Side-chain swaps in a minibinder against a YCII-related protein

Target, a YCII-related domain-containing protein from leotiomyceta (possibly a single domain of it): MPKFMLLVRATHDSESGIPPSTAIIEEMMAYNTSLSEAGILLGAEGFLSSSKGARVSFTPQNESSVAPGPFTIESIISGFWIIKSKSLDEAISWARKAPFRAEGSAIEVRQIAGPEDFFGNQLTDELKTHEEELRRRTEERAVGE

Starting binder, 75 residues: DEELERLFEEYAEAAREYFRNPNPETRRRYRRALRRLIDYIEYLIANGEIDPEEFWAGFFFRFGIRIERYMRRRR

A model of the two together, with the target as the first chain:
């Protein structure tokens, strides 16, 4: 089943730490509940303000630099959902139900790559097994610390 | 927290009933369960047991996962 990430753009309020109103809380709880009731919600996380983050940039010579936040609001994600969906259009329809209305609100809907996206419906069991093994080893290294 | 778990469970049951069979009675039960849960979360924040910025950031995105967990019979 294809997976999509619904990437939510930060807003002035989310970057400023302004508490949400009760009405916004109620609408967002209902939205989240609807994703769960549909059986499509696979994951979700929210981020703190970008003032608590940093960017590491690289040169073509693989030299790096660190820029602490905050960042320009157009380039910041405040959180995401991961959903399963049969198509981009279906995933977009779910994103359109989100109760965002603050200035600059947006959701970027992106398909998460899986073995089927590289090889279509004719992926051999051997290739799928190899791809899953590489992913598993990567995840184990990330958890090991 | 036993009370938070109880309130999540009550909300999840009321939400399921409302989403499956929307009518004035199921809506009232849903709204009441939602209010109780929000009030208790706000109480925990006021007591310093939950950091409000960290909670509300995570809450907006992870609430459905929390509800799914509680709706699985964990008794």
């Amino acid at each position: 089943m294809p997976k999509f990430m619904l990437l939510v753009r930060a807003t002035h309020d989310s970057e400023s730490g302004i508490p949400p109103s009760t009405a916004i809380i109620e609408e967002m709880m209902a939205y989240n509940t609807s994703l769960s009731e549909a059986g499509i919600l696979l994951g979700a996380e929210g981020f703190l303000s970008s003032s608590k983050g940093a960017r590491v940039s690289f040169t073509p010579q693989n030299e790096s630099s660190v820029a602490p936040g905050p960042f320009t609001i157009e380039s910041i994600i405040s959180g995401f959902w991961i959903i399963k969906s049969k198509s981009l259009d279906e995933a977009i329809s779910w994103a359109r139900k989100a109760p965002f209305r603050a200035e600059g609100s947006a959701i970027e809907v992106r398909q998460i790559a899986g073995p089927e996206d590289f090889f279509g419906n004719q992926l051999t069991d051997e290739l799928k097994t190899h791809e899953e093994e590489l992913r598993r080893r990567t995840e184990e290294r990330a958890v090991g610390e | 927290d036993e009370e938070l778990e109880r309130l999540f469970e009550e909300y999840a049951e009321a939400a399921r009933e409302y989403f499956r069979n929307p009518n004035p009675e199921t809506r009232r039960r849903y709204r009441r369960a939602l209010r109780r849960l929000i009030d208790y979360i706000e109480y925990l924040i006021a007591n310093g047991e939950i950091d409000p910025e960290e909670f509300w950031a995570g809450f907006f995105f992870r609430f459905g996962i929390r509800i799914e967990r509680y709706m699985r019979r964990r008794r």

The target site combines a helical face, running from T22 to E37, with strands carrying V8, G43 to F47 and S78 to W81, and the loops beside them. The binder's first two helices meet the helical face, while its third reaches across to the strands. All structures and binding effects here are computed; none is measured. Each trial alters the working design, the best so far, and is compared with it.

Trial 1. R35K in helix 2, with A57E and G64A in helix 3, comes out behind in the prediction. K35 gives up a faint contact with target E26. E57 and A64 settle against target L48 and N32, which the old residues only grazed, but binder F61, R62 and F63 lose packing on target S78, E45 and N32, respectively. The larger side chains may displace helix 3 a little. The starting design stays.

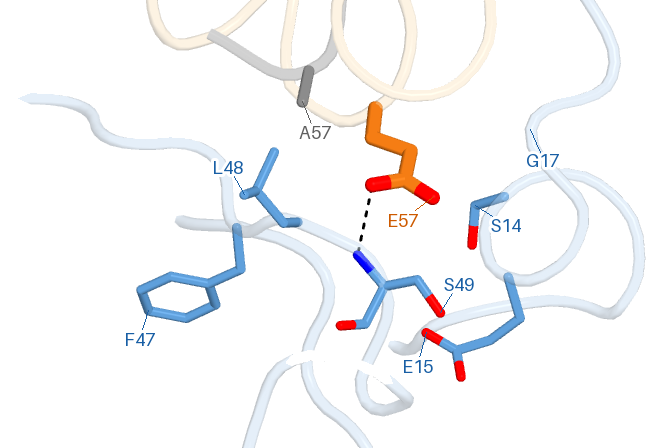
A57E near target F47, L48 and S49, with the old side chain gray, the new one orange and target residues blue. Each close-up shows one of several predicted models, with close polar atoms joined by dashes; the text goes by what most predictions agree on, which may be fewer bonds.

Trial 2. With F19V in helix 1, I38S in helix 2 and R62Y in helix 3, predicted binding is sharply reduced. No reliable complex emerges, so only the old contacts offer clues. F19 lies on target T33, S34 and E37, I38 covers target I25 and M29, and R62 forms a salt bridge with target E45. Less hydrophobic cover and a missing charge could each contribute. The swaps are dropped.

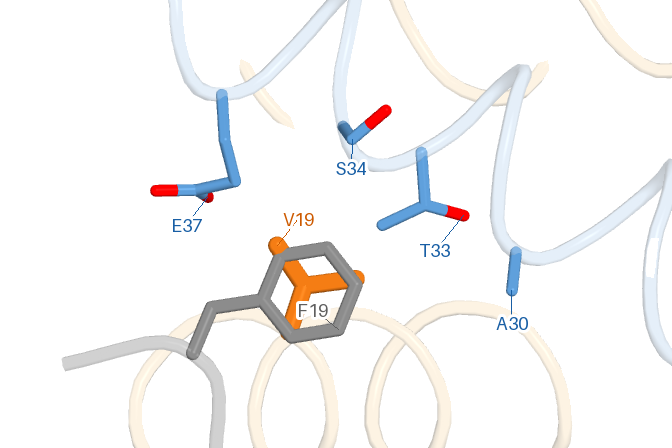
F19V beside target A30, T33, S34 and E37.

Trial 3. G58A and G64M, both in helix 3, are predicted to be very damaging. The binder's placement becomes uncertain. G58 has no lasting target contact, but G64 sits just off target N32, S36 and L41, where a methionine may not fit. Both glycines stay.

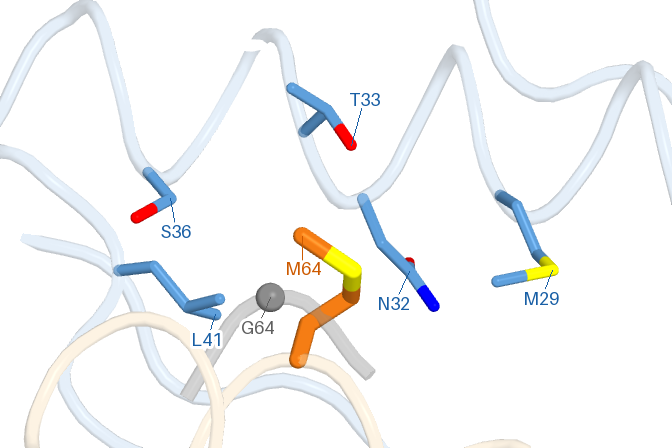
G64M among target N32, T33, S36 and L41.

Trial 4. Y11L in helix 1 and E53W in helix 3 put the design far behind in the prediction. There is no trustworthy model of the complex. Leucine cannot make the hydrogen bond from Y11 to target T33, and tryptophan cannot replace the salt bridge from E53 to target K52. Either loss may matter, and neither swap is kept.

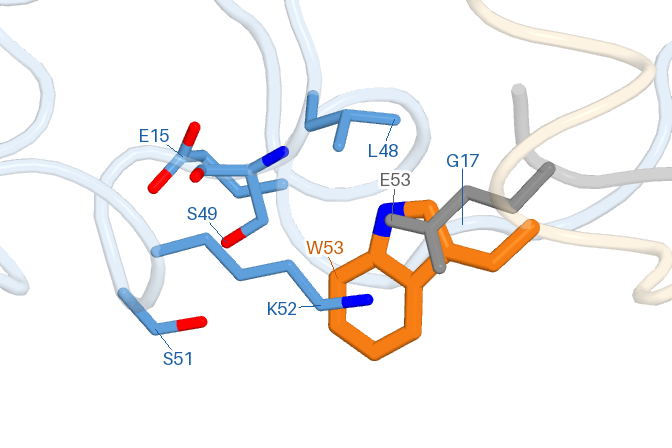
E53W near target L48, S49, S51 and K52.

Trial 5. Helix 3 takes F59M, E68R and M71R, and predicted binding is greatly reduced. M59 loses the packing F59 had on target M29, and R71 leaves target E37. R68 only brushes target G39, L41 and L42, in place of a hydrogen bond to target S36. Binder F61 also slips off target S78 and F80, suggesting that the helix sits less well overall. All are discarded.

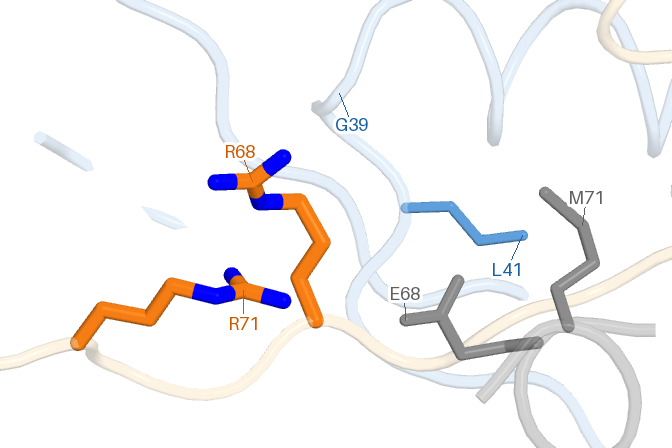
E68R and M71R with target G39 and L41, the old binder laid onto the new pose.

Trial 6. L37I in helix 2 and F61V in helix 3 are predicted to be highly damaging. The binder finds no convincing position. L37 rests on target M29, while F61 fills a pocket lined by target V8, A44 to G46 and S78 to W81. Valine would leave much of that pocket empty, which is the likelier cause, though it is not isolated. The working design stands.

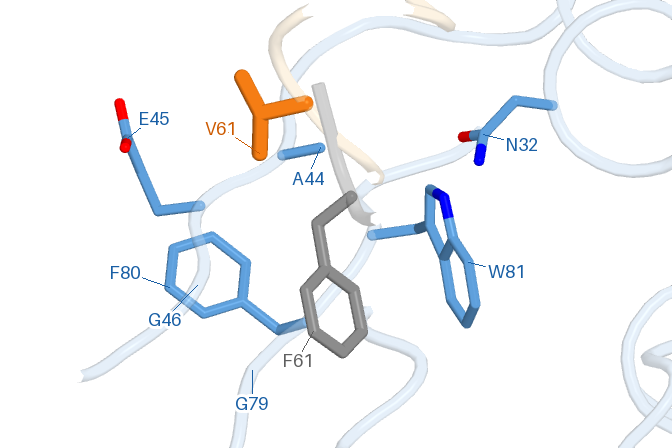
F61V facing target E45, G46, F80 and W81, the variant laid onto the earlier design's pose.

Trial 7. With E68Q alone, in helix 3, predicted binding is greatly improved. The glutamate's hydrogen bond to target S36 gives way to glutamine packing on target S36 and V143, and binder A57 now packs on target L48. A neutral amide of similar size may be easier to bury here than a charged group. Q68 enters the working design.

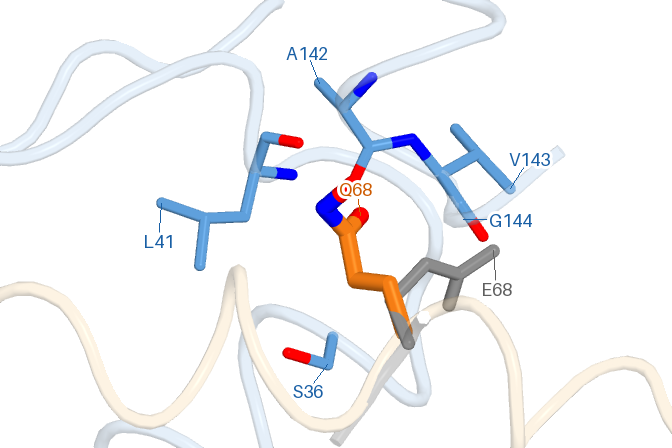
E68Q near target S36, L41 and V143.

Trial 8. N23S, in the loop after helix 1, and W56R in helix 3 come out ahead in the prediction. Position 23 has no settled target contact either way. W56 packs on target P20; R56 keeps that, extends to target D13 and S14, and hydrogen-bonds to the backbone of target I18. Binder E42 and P52 also pick up target T22 and P19. Arginine's reach and hydrogen-bond donors plausibly suit this polar edge, though it is not tested alone. Both swaps carry forward.

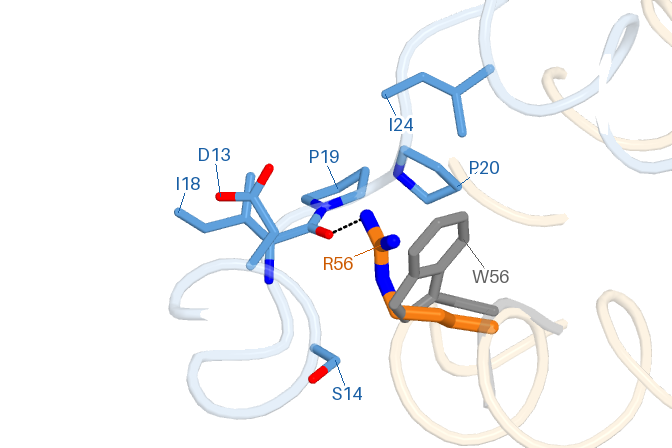
W56R beside target D13, S14, I18 and P20.

Trial 9. After P52K and F61L in helix 3, predicted binding is severely reduced. The modelled arrangement is too uncertain to read. P52 packs on target P19, and F61 occupies the strand pocket with its backbone hydrogen-bonded to target W81. Leucine is hydrophobic but may be a poor substitute for a flat ring, and losing the proline could add to the cost. Neither is adopted.

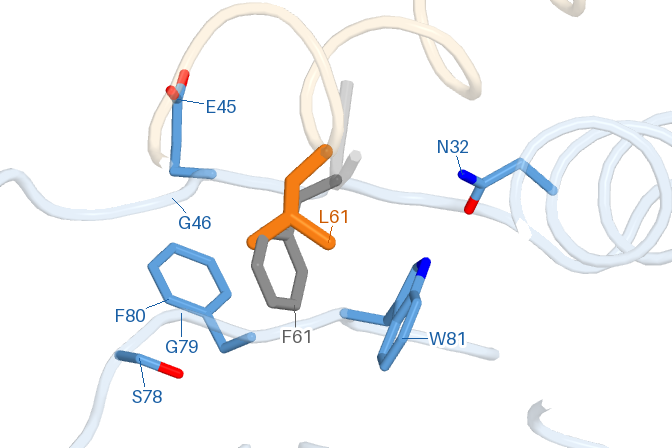
F61L facing target E45, G46 and S78 to W81.

Trial 10. I38L in helix 2 and G64S in helix 3 fall far behind in the prediction. No dependable pose results. I38 fits against target I25, E26 and M29, and leucine moves the side-chain branch outward. G64 is close enough for a backbone hydrogen bond to target N32, so even serine may crowd it, consistent with the alanine and methionine trials. The pair is set aside.

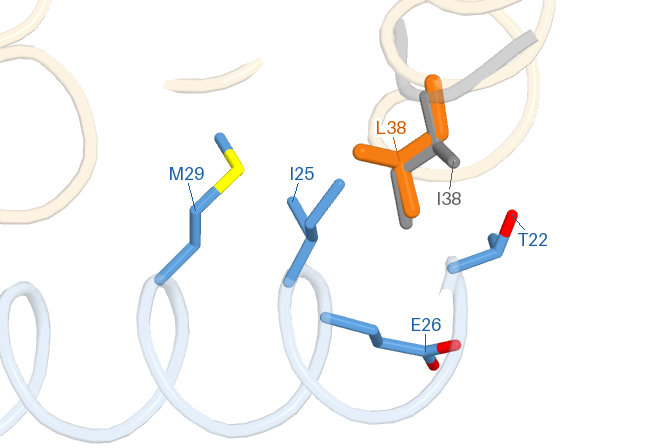
I38L against target T22, I25, E26 and M29.

Trial 11. E42Q in helix 2, with I65L and M71W in helix 3, is predicted to be advantageous. Q42 keeps the hydrogen bond to target T22, packs on target I25 and adds a bond to the backbone of target P20, for which an amide supplies the donor that glutamate lacks. L65 retains target L41 and G43 and gains A44. W71 lies across target T33, S36 and E37, where M71 had no stable contact, although binder I67 loses target T33 and S36. Any of the swaps could contribute, and all join the working design.

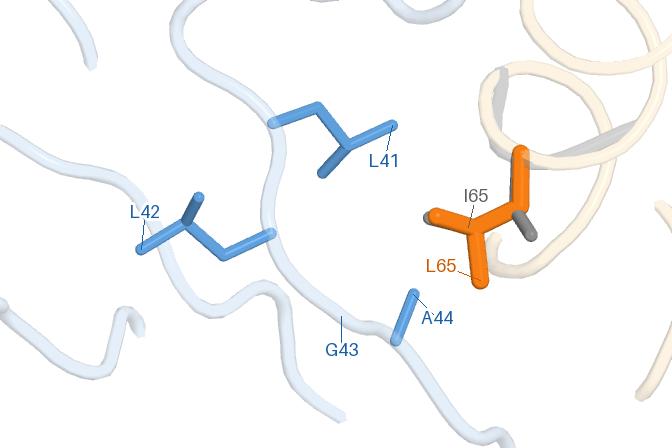
I65L along target L41, L42, G43 and A44.

Trial 12. With A15L in helix 1 and I41A in helix 2, predicted binding is strongly reduced. L15 packs on target T33, which alanine only skimmed, and A41 loses a light touch on target I25. Meanwhile binder W71, Y11 and L34 lose packing on target T33, M29 and E26, respectively. The leucine may crowd its neighbors, or the alanine may loosen the helical bundle. Both are dropped.

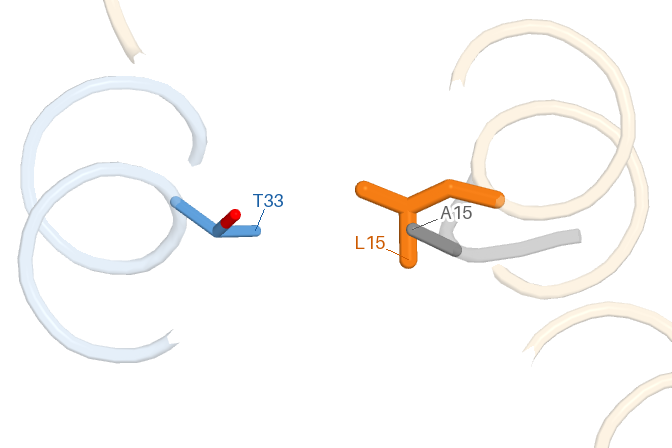
A15L next to target T33.

Trial 13. Y11T in helix 1 and L37A in helix 2 come out behind in the prediction. Both old side chains pack on target M29, and both shorter ones hardly reach it. The hydrogen bond from Y11 to target T33 goes too, as does the packing of binder Q42 on target I25. Threonine has a hydroxyl, but apparently not the length to use it here. Y11 and L37 stay.

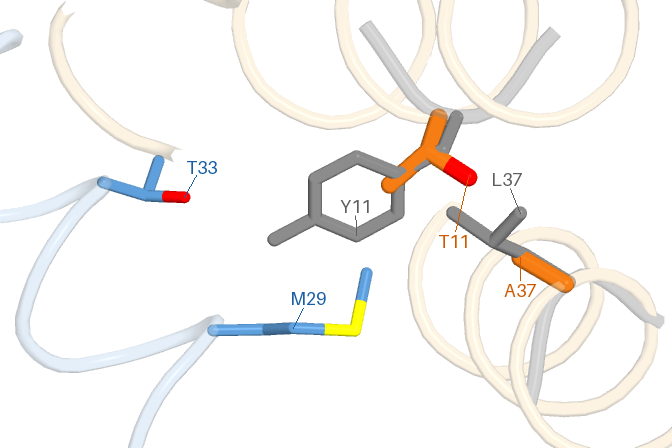
Y11T and L37A opposite target M29 and T33.

Trial 14. I38Y in helix 2, with R56L and F63G in helix 3, is predicted to be severely damaging. Y38 keeps target I25 but loses T22, E26 and M29. L56 trades the arginine's contacts, including its hydrogen bond to target I18, for packing on target P19. G63 vacates the phenylalanine's place on target M29 and N32. With losses at every changed position, the cost cannot be assigned to one. None is kept.

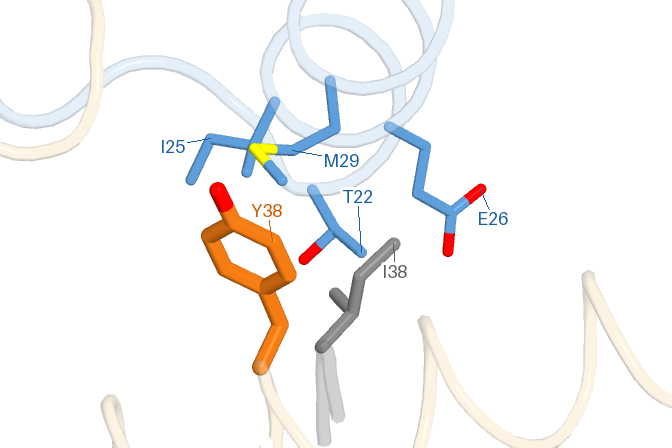
I38Y against target T22, I25, E26 and M29.

Trial 15. A57L and L65E in helix 3 leave predicted binding much reduced. The binder shifts, and L57 moves from the alanine's spot on target G46 and F47 to target M28, A44, E45 and G79 to W81, overlapping the pocket used by binder F61. E65 abandons target L41, G43 and A44 and only grazes S36. Bulk at 57 may force the shift, and a charge probably suits the nonpolar patch at 65 poorly. The working design stands.

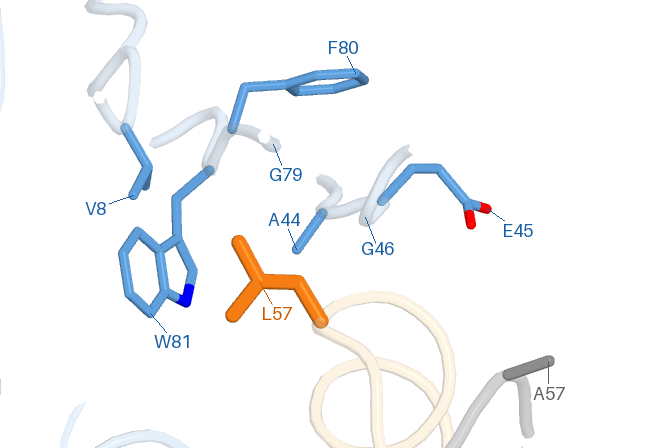
A57L near target A44, E45, F80 and W81, the old binder laid onto the new pose.

Trial 16. F61Y and F63M in helix 3 are predicted to be tolerated, with binding about unchanged. Y61 packs in the same pocket and hydrogen-bonds to target S78, while the backbone bond to target W81 disappears. M63 covers target M29 and N32 as F63 did, though binder G64 loses its bond to target N32. Preserving the ring at 61 and hydrophobic bulk at 63 seems sufficient. With no clear gain, the phenylalanines stay.

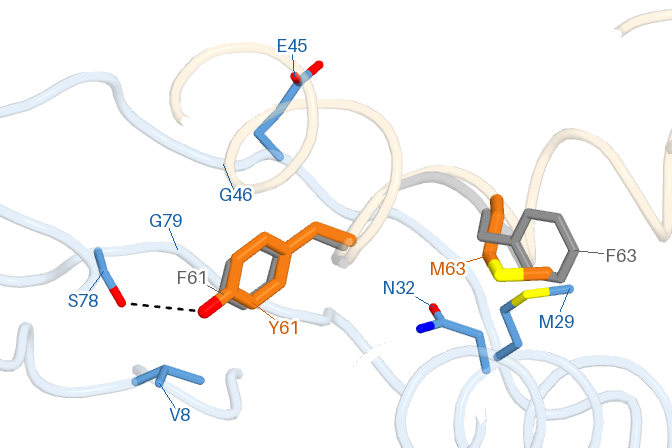
F61Y and F63M with target V8, M29, N32 and S78.

Trial 17. I45Y in helix 2, with F59R and F61I in helix 3, comes out far behind in the prediction. Y45 stays at the fringe near target P20, and R59 loses target M29. I61 still meets target E45 and G79 to W81, but not V8, G46 or S78. This partial filling fits a need for an aromatic ring at 61, although the other swaps may share the cost. All are discarded.

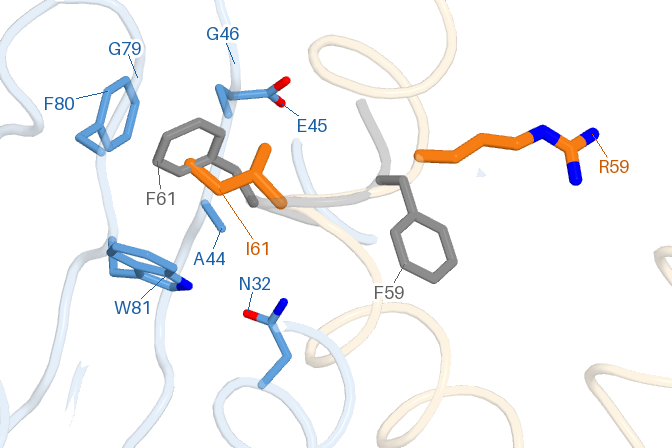
F61I and F59R with target N32, E45, G46 and W81.

Trial 18. With I38V in helix 2 and F59E in helix 3, predicted binding is improved. V38 keeps target T22, I25 and E26 but releases M29. E59 also leaves target M29 and only brushes N32. Binder I41 and F55 now pack on that methionine, while Y11 and L37 come off it. This repacking may make up for the lost ring, but the contacts do not clearly explain the gain. Both swaps carry forward.

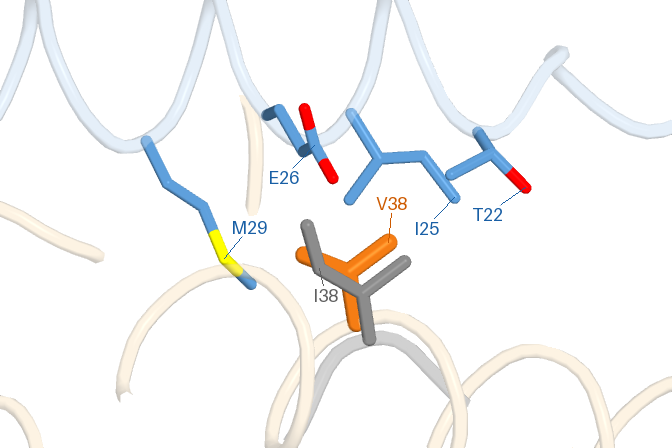
I38V against target T22, I25, E26 and M29.

Trial 19. Y11F and A15L in helix 1, with R62F in helix 3, are predicted to be very damaging. The complex cannot be modelled with confidence. F11 lacks the hydroxyl that bonds to target T33, L15 adds bulk beside that same threonine, and F62 cannot form the salt bridge with target E45. Each is a plausible cause, and none is adopted.

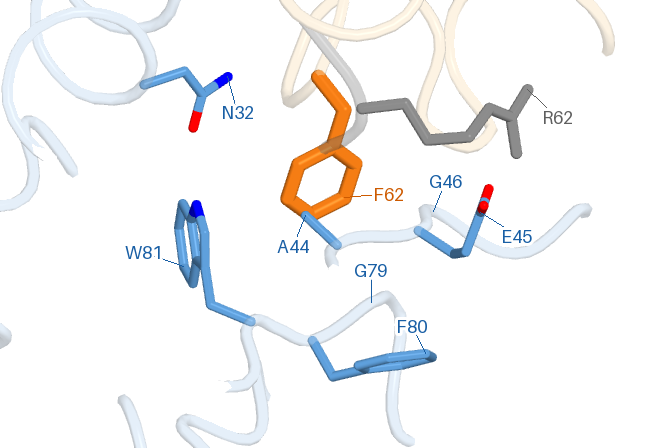
R62F near target A44, E45 and G46.

The best design is that of trial 18, carrying N23S, I38V, E42Q, W56R, F59E, I65L, E68Q and M71W. It is far ahead of the start in predicted binding, and its interface is modelled with confidence.

Final binder: DEELERLFEEYAEAAREYFRNPSPETRRRYRRALRRLVDYIQYLIANGEIDPEEFRAGEFFRFGLRIQRYWRRRR

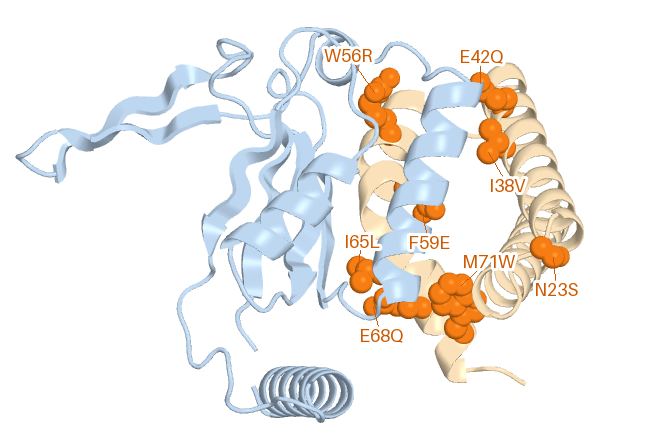
The whole final complex, with the target pale blue, the binder pale orange and side chains that differ from the start as orange spheres.

The predictions favor an interface centered on helix 3, with an aromatic ring at binder position 61, phenylalanine or tyrosine, in the pocket between target V8, E45, G46 and S78 to W81. Binder F60, never varied, packs alongside on target P20, I24, I25 and M28. Hydrophobic side chains suit position 63, against target M29 and N32, and position 65, against target L41, G43 and A44. Close approaches favor small residues: alanine at 57 and glycine at 64. Position 38 does best with a compact, beta-branched valine or isoleucine, and position 59 need not be aromatic.

Around this core, the predictions favor polar groups with specific partners: binder Y11 with target T33, Q42 with target P20 and T22, E53 with target K52, R56 with the backbone of target I18, and R62 with target E45. W71 adds cover on the target's helical face. Neutral glutamine at 68, beside target S36, is the only gain shown by a single swap; the other preferences are inferred from combinations. On that evidence, the changes to avoid are aliphatic residues at 61, added bulk at 15, 57 or 64, charge at 65 or 68, and removal of the polar contacts at 11, 53, 56 and 62.